The target is a DUF86 domain-containing protein from Bergeyella zoohelcum, and the binder is a nanobody, numbered sequentially along its chain.

Target: MRHKVGNLARVQHIVDAIDKIEIIMEDVSFESFINDFEKRLAIERLLSIIGEASNHIDEEVLFDEENATPWRSIIGLRNFLSHEYFRVDYDVIYNIAVHQMIPLRREMIRIKNKLETKG

Starting design: QVQLVESGGGLVQAGGSLRLSCAASGRTYSIITMGWFRQAQGKEREFVATIYWLGGTTYYTNSVKGRFTISRDDATNTVYLQMNSLKPEDTAIYYCAAAENYLRLRDGNEKNVDYWGQGTQVTVSS

The starting design sits on a largely helical surface. In CDR1, Y29 and I32 touch the target's F63 and S73. CDR2 lays L54 against a hydrophobic patch formed by the target's I74, L77 and I96, while Y59 hydrogen-bonds to its D89 and D91. In CDR3, Y102 covers the target's G76, L77 and F80, and R104 and R106 form salt bridges with its D89. Every structure and binding outcome here is a computer prediction, with no experimental measurement behind it.

Problem: What do W53F in CDR2 and Y102N and R104T in CDR3 do to the starting design?

Solution: They are predicted to be highly damaging. The mutant cannot be placed reliably, so only the old contacts offer clues. W53 touches the target's P70, Y102 covers its L77 and F80, and R104 pairs with its D89. Smaller side chains plausibly give up both buried surface and charge pairing.

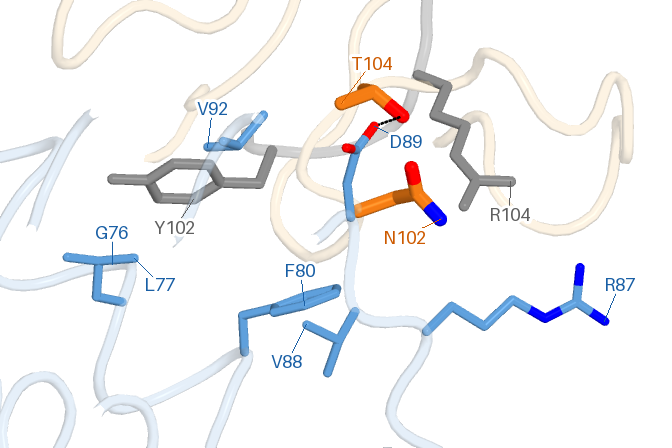
Y102N and R104T near the target's L77, F80 and D89, with old side chains gray, new ones orange and target residues blue. Here and below, any dashes link polar atoms that lie close in one sampled model; the text follows the consensus of the predictions, so the two can differ.

Problem: How does the starting design fare with L54N and Y59M, both in CDR2?

Solution: Expect the pair to hurt badly. No dependable binding position emerges. Asparagine is polar where leucine meets the target's hydrophobic patch, and methionine lacks the hydroxyl that tyrosine offers its D89 and D91. Either could be responsible.

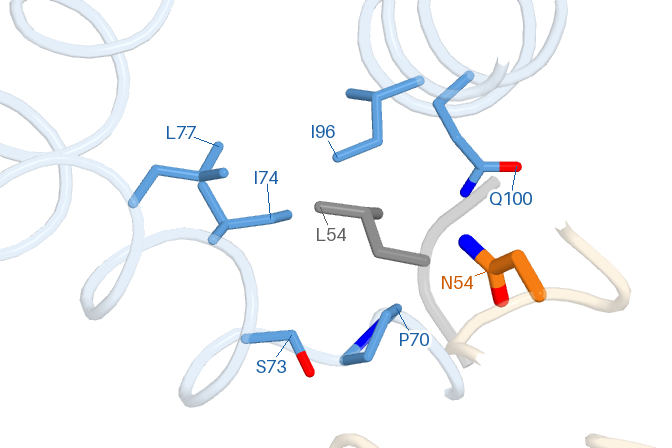
L54N overlaid on the earlier pose, beside the target's I74, L77 and I96.

Problem: What about I31F and I32P in CDR1, with G55A in CDR2?

Solution: This mutant is predicted to be highly advantageous and becomes the running best. Where I31 only grazes the target's S73, F31 rests against R72 and forms a backbone hydrogen bond to S73. P32 touches both of these residues, and A55 reaches the target's V92. The binder's S30 gains hydrogen bonds to the target's S73, and L54 gains one to its Q100, although Y59 loses some packing. Proline may stiffen CDR1 in a useful shape, but the three changes share the credit.

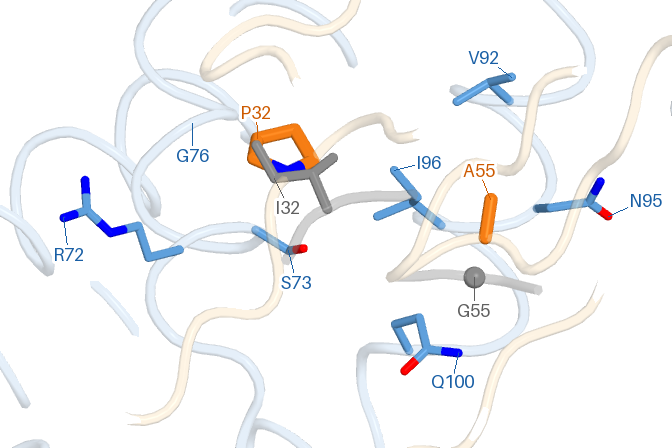
G55A and I32P with the target's R72, S73 and V92.

Problem: With those changes carried forward, what comes of Y29F, L103V and R106D?

Solution: They are expected to hurt severely, leaving the binder's position uncertain. In the running best, Y29 touches the target's R72, L103 its E84, and R106 pairs with its D89. Reversing that last charge sets acid against acid, a plausible but unisolated cause.

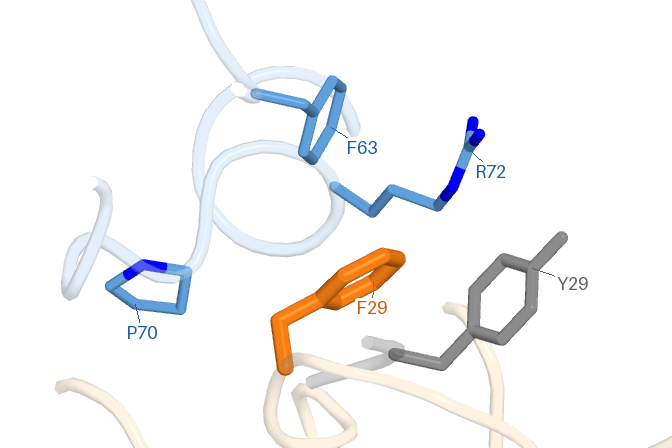
Y29F near the target's F63, P70 and R72.

Problem: How do P32S, Y52F and Y59D compare with the running best?

Solution: The prediction is that they are damaging. F52 keeps tyrosine's contact with the target's V92, but S32 only brushes its R72 and S73. D59 gives up the hydrogen bonds to the target's D89 and D91, which probably repel it. The binder's S30 also loses its bonds to S73, and a new salt bridge from R104 to the target's D91 does not compensate.

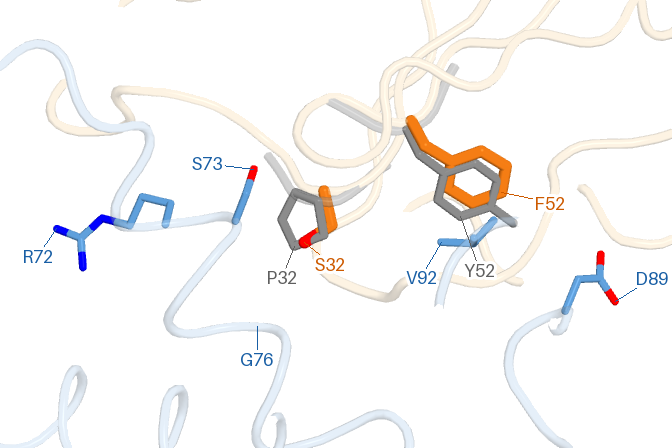
P32S and Y52F with the target's R72, S73 and V92.

Problem: What follows from L54D, T57S and Y102F?

Solution: Together they are predicted to be very damaging. D54 leaves the target's I74 and hydrogen-bonds to its N95, while S57 loses threonine's contact with its V92. F102 still touches the target's L77 but has no hydroxyl for the backbone of S73. The S30 bonds disappear too. A charge beside the hydrophobic patch may be part of the cost.

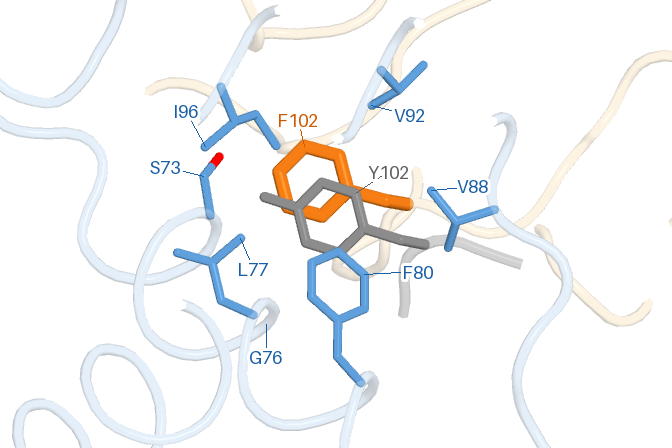
Y102F among the target's S73, L77, F80 and V88.

Problem: Does the interface accommodate F31M, Y52L and L54F?

Solution: These changes are expected to hurt greatly, and the modelled complex is unreliable. They replace rings lying against the target's R72 and V92 and add a ring at its hydrophobic patch. All three new side chains are nonpolar, which suggests that shape matters as well as hydrophobicity.

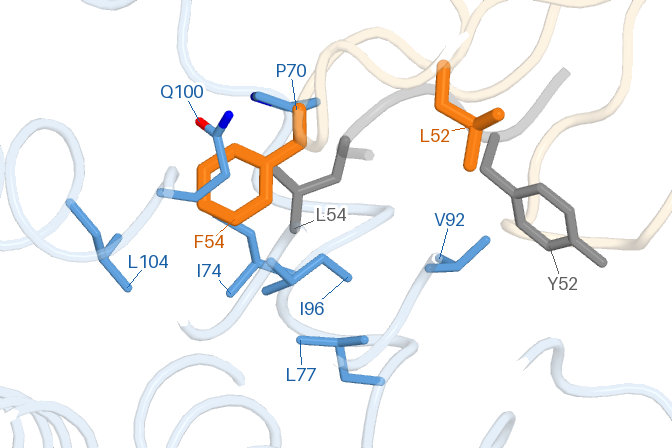
L54F and Y52L near the target's I74, V92 and I96.

Problem: What happens when CDR2 takes Y52E, L54W and Y59W?

Solution: The mutant is predicted to be severely damaging. E52 still touches the target's V92, and W54 extends beyond leucine's reach to its M101 and L104. However, the binder shifts, W59 has no stable partner, and CDR1 loses the S30 bonds and F31's contact with the target's R72. Extra bulk at one spot may displace contacts elsewhere.

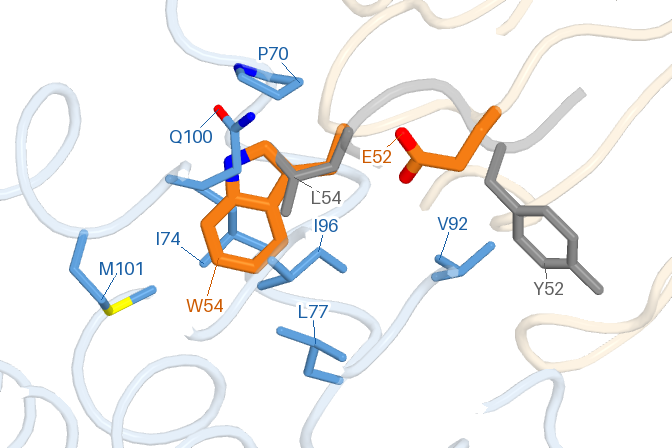
L54W and Y52E with the target's I74, V92, I96 and M101.

Problem: What is the effect of P32Q in CDR1 with L103M in CDR3?

Solution: They are expected to hurt substantially. Q32 trades proline's packing for hydrogen bonds to the target's backbone at S73 and G76, and M103 moves from the target's E84 to R87. Again S30 loses its bonds and F31 leaves R72, consistent with proline helping to position CDR1.

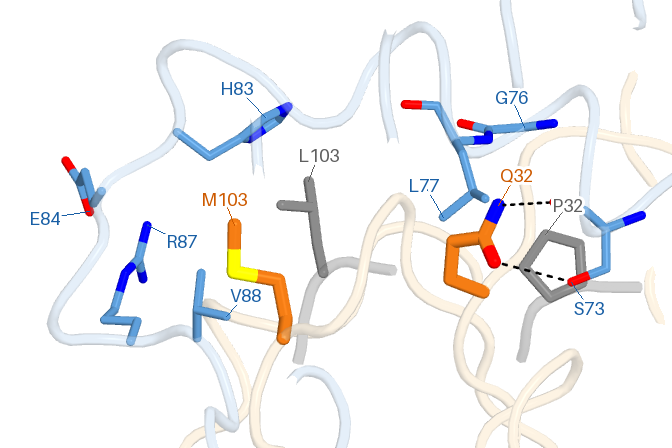
P32Q and L103M near the target's S73, G76, E84 and R87.

Problem: How does the running best respond to R27Y, P32G and L103I?

Solution: The predicted result is highly damaging, with no trustworthy placement. Tyrosine cannot reproduce R27's salt bridge to the target's E59, and glycine may loosen the loop where proline meets its R72 and S73. Isoleucine's effect beside the target's E84 is unclear.

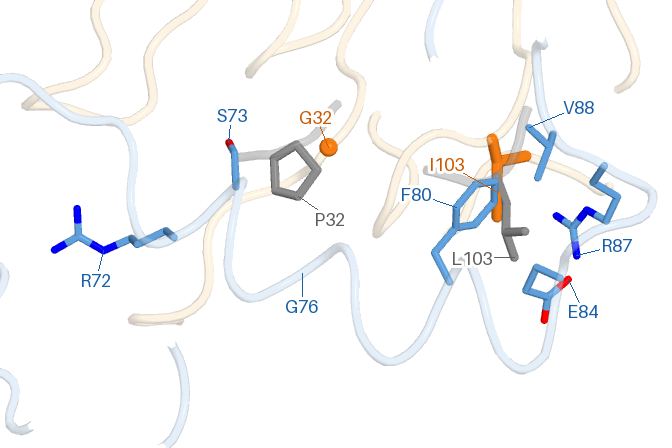
L103I and P32G with the target's R72, S73 and E84.

Problem: What if L54D comes with E100D and L103V?

Solution: This combination is expected to hurt a great deal. D54 abandons the hydrophobic patch for a salt bridge with the target's R72, while the shorter D100 loses glutamate's bridge to that same arginine. V103 keeps contact with the target's E84, but the S30 bonds to S73 go. The new charge pair appears a poor exchange for the old arrangement.

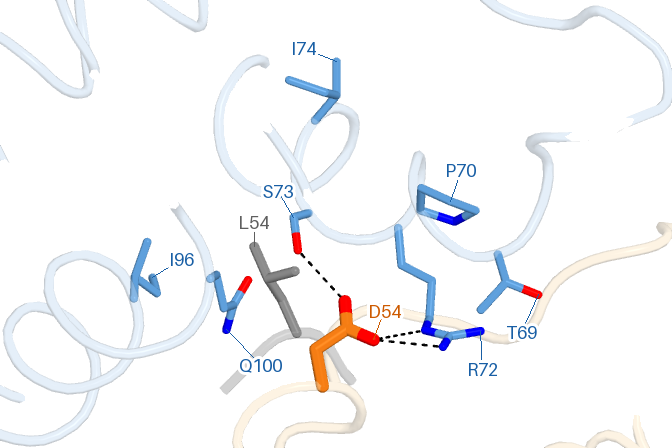
L54D near the target's R72, S73, I74 and I96.

Problem: What do Y102K, L103Y and R104H do in CDR3?

Solution: They are predicted to be strongly damaging, and where the binder sits is unresolved. Lysine brings charge to tyrosine's place against the target's L77, F80 and V88. Histidine, mostly neutral, is probably a poor substitute for arginine beside its D89. The part played by Y103 is unknown.

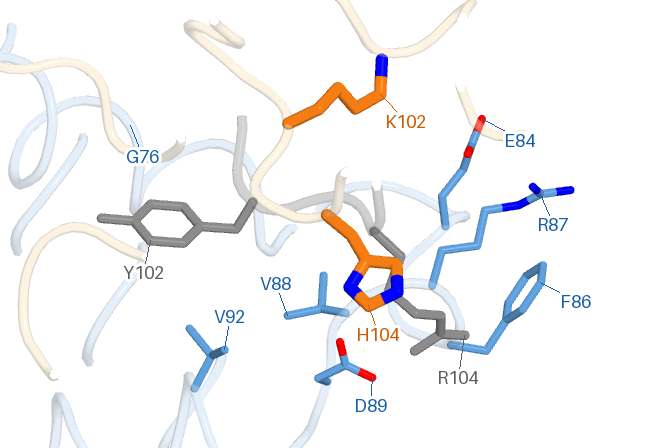
Y102K and R104H overlaid on the earlier pose, near the target's R87, V88 and D89.

Problem: What do T28L and S30N do in CDR1?

Solution: The pair is expected to help and becomes the running best. T28 only skims the target's F63, whereas L28 lies against its R72 and forms a backbone hydrogen bond to it. N30 preserves serine's contacts with the target's P70 and S73. The binder's R27 now touches F63, while Y102 loses contact with V92. Leucine against arginine's nonpolar stem is a plausible gain, though neither change is tested alone.

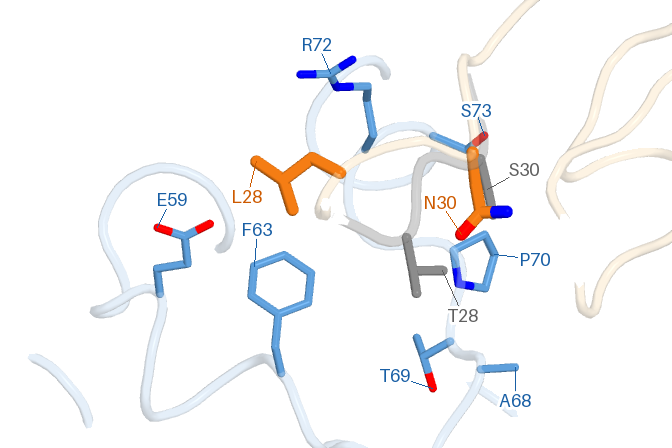
S30N and T28L with the target's F63, P70, R72 and S73.

Problem: With L28 and N30 carried forward, how do R27F, N30L and Y102F fare?

Solution: They are predicted to be very damaging, and no convincing complex results. F102 lacks the hydroxyl for the target's S73. N30 bonds to that serine through its backbone, which leucine retains, and phenylalanine could suit R27's place beside the target's F63. The old contacts therefore explain little.

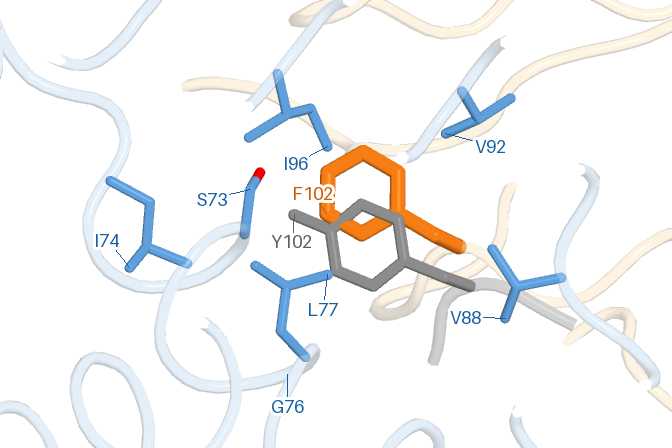
Y102F near the target's S73, G76, L77 and V88.

Problem: What comes of L28T, F31L and E100L?

Solution: Expect them to hurt. All three positions lose contact with the target's R72: T28 has no lasting partner, L31 keeps only the backbone bond to S73, and L100 cannot form a salt bridge. This suggests that surrounding that arginine is worthwhile.

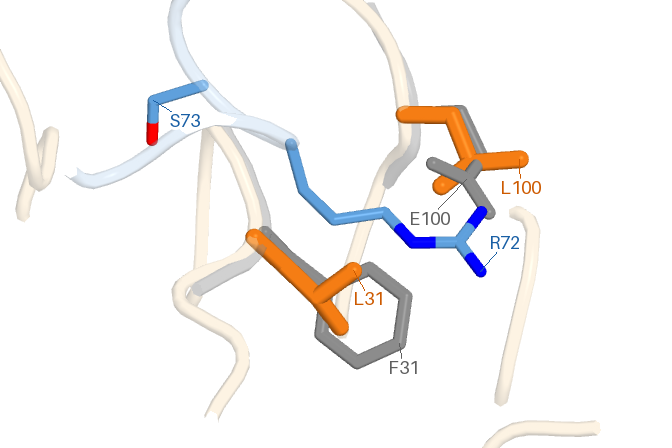
E100L and F31L beside the target's R72 and S73.

Problem: Where do P32L, L54M and E100L leave the design?

Solution: The changes are predicted to be severely damaging, with the binder's placement in doubt. They remove proline's constraint beside the target's S73, put a more flexible chain at its hydrophobic patch and eliminate the charge facing its R72. Any of these may contribute.

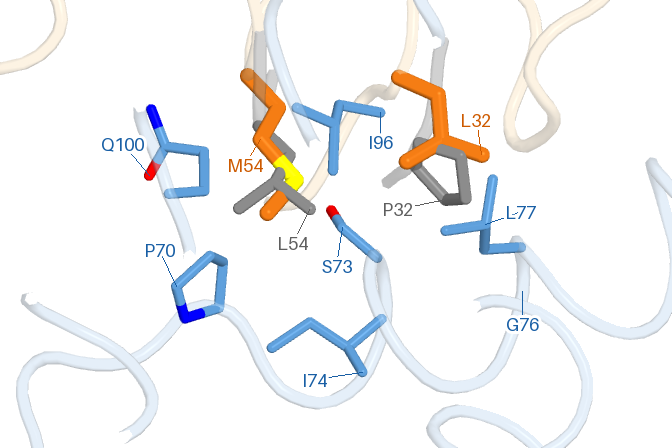
L54M and P32L near the target's S73, I74 and I96.

Problem: What about L28I, P32L and N112D?

Solution: They are expected to hurt badly, and no reliable arrangement is found. N112 has no consistent target contact, so suspicion falls on CDR1, where both L28 and P32 touch the target's R72. An indirect effect of D112 remains possible.

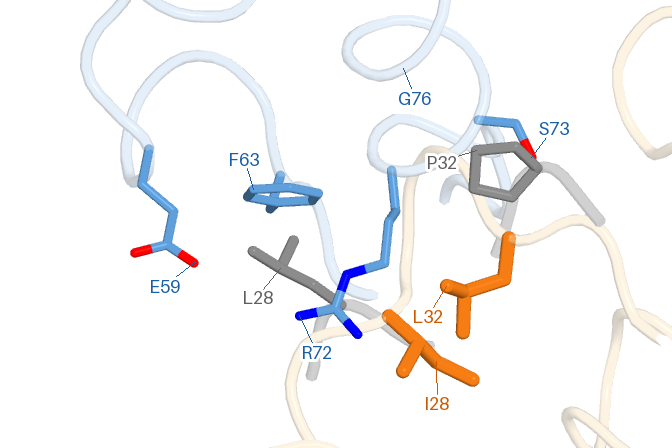
L28I and P32L overlaid on the earlier pose, near the target's R72 and S73.

Problem: What happens when P32L accompanies A55Q and Y59N?

Solution: The mutant is predicted to be highly damaging and cannot be positioned with confidence. Besides the loss of proline, glutamine may crowd the target's N95, which alanine now touches, and asparagine may be too short to reach its D91.

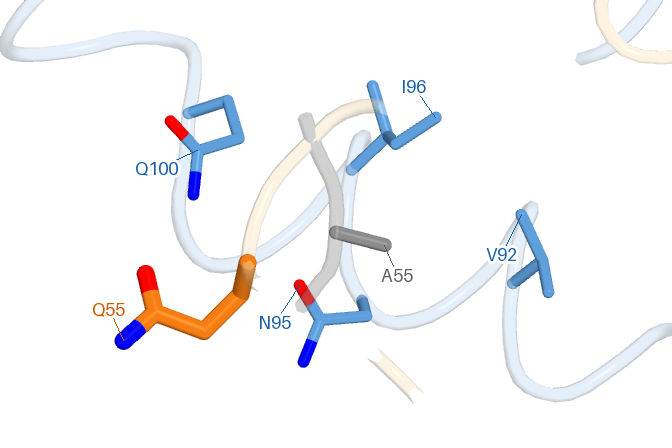
A55Q overlaid on the earlier pose, beside the target's V92, N95 and I96.

The best design overall carries T28L, S30N, I31F, I32P and G55A. It is predicted to be highly advantageous over the start, with moderate confidence in its interface.

Final design: QVQLVESGGGLVQAGGSLRLSCAASGRLYNFPTMGWFRQAQGKEREFVATIYWLAGTTYYTNSVKGRFTISRDDATNTVYLQMNSLKPEDTAIYYCAAAENYLRLRDGNEKNVDYWGQGTQVTVSS

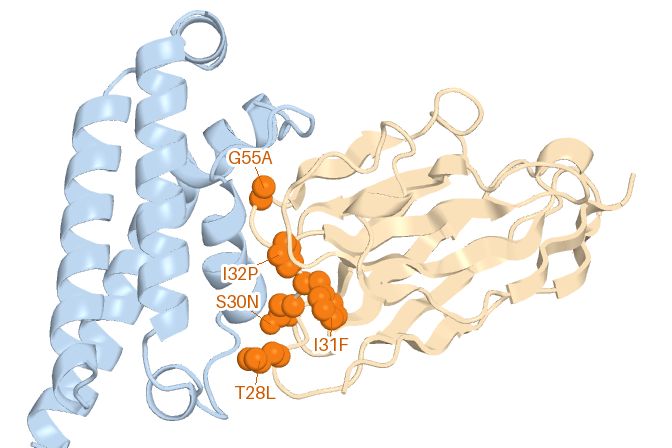
The whole final complex, with the target pale blue, the binder pale orange and side chains that differ from the start as orange spheres.

Because the changes come in groups, preferences at single positions are inferences. The predictions favor a binder that surrounds the target's R72 and S73 with nonpolar L28 and F31, rigid P32, backbone hydrogen bonds from position 30 and acidic E100. They favor leucine at 54 against the target's I74 and I96, a small alanine at 55, and tyrosine at 102, covering L77 and F80 while bonding to S73. The target's acidic D89 and D91 are best met by tyrosine at 59 and arginines at 104 and 106. They disfavor replacing P32, putting polar or bulky groups at 54, bringing acids near D89, and gaining new contacts at the expense of CDR1's hold on R72 and S73.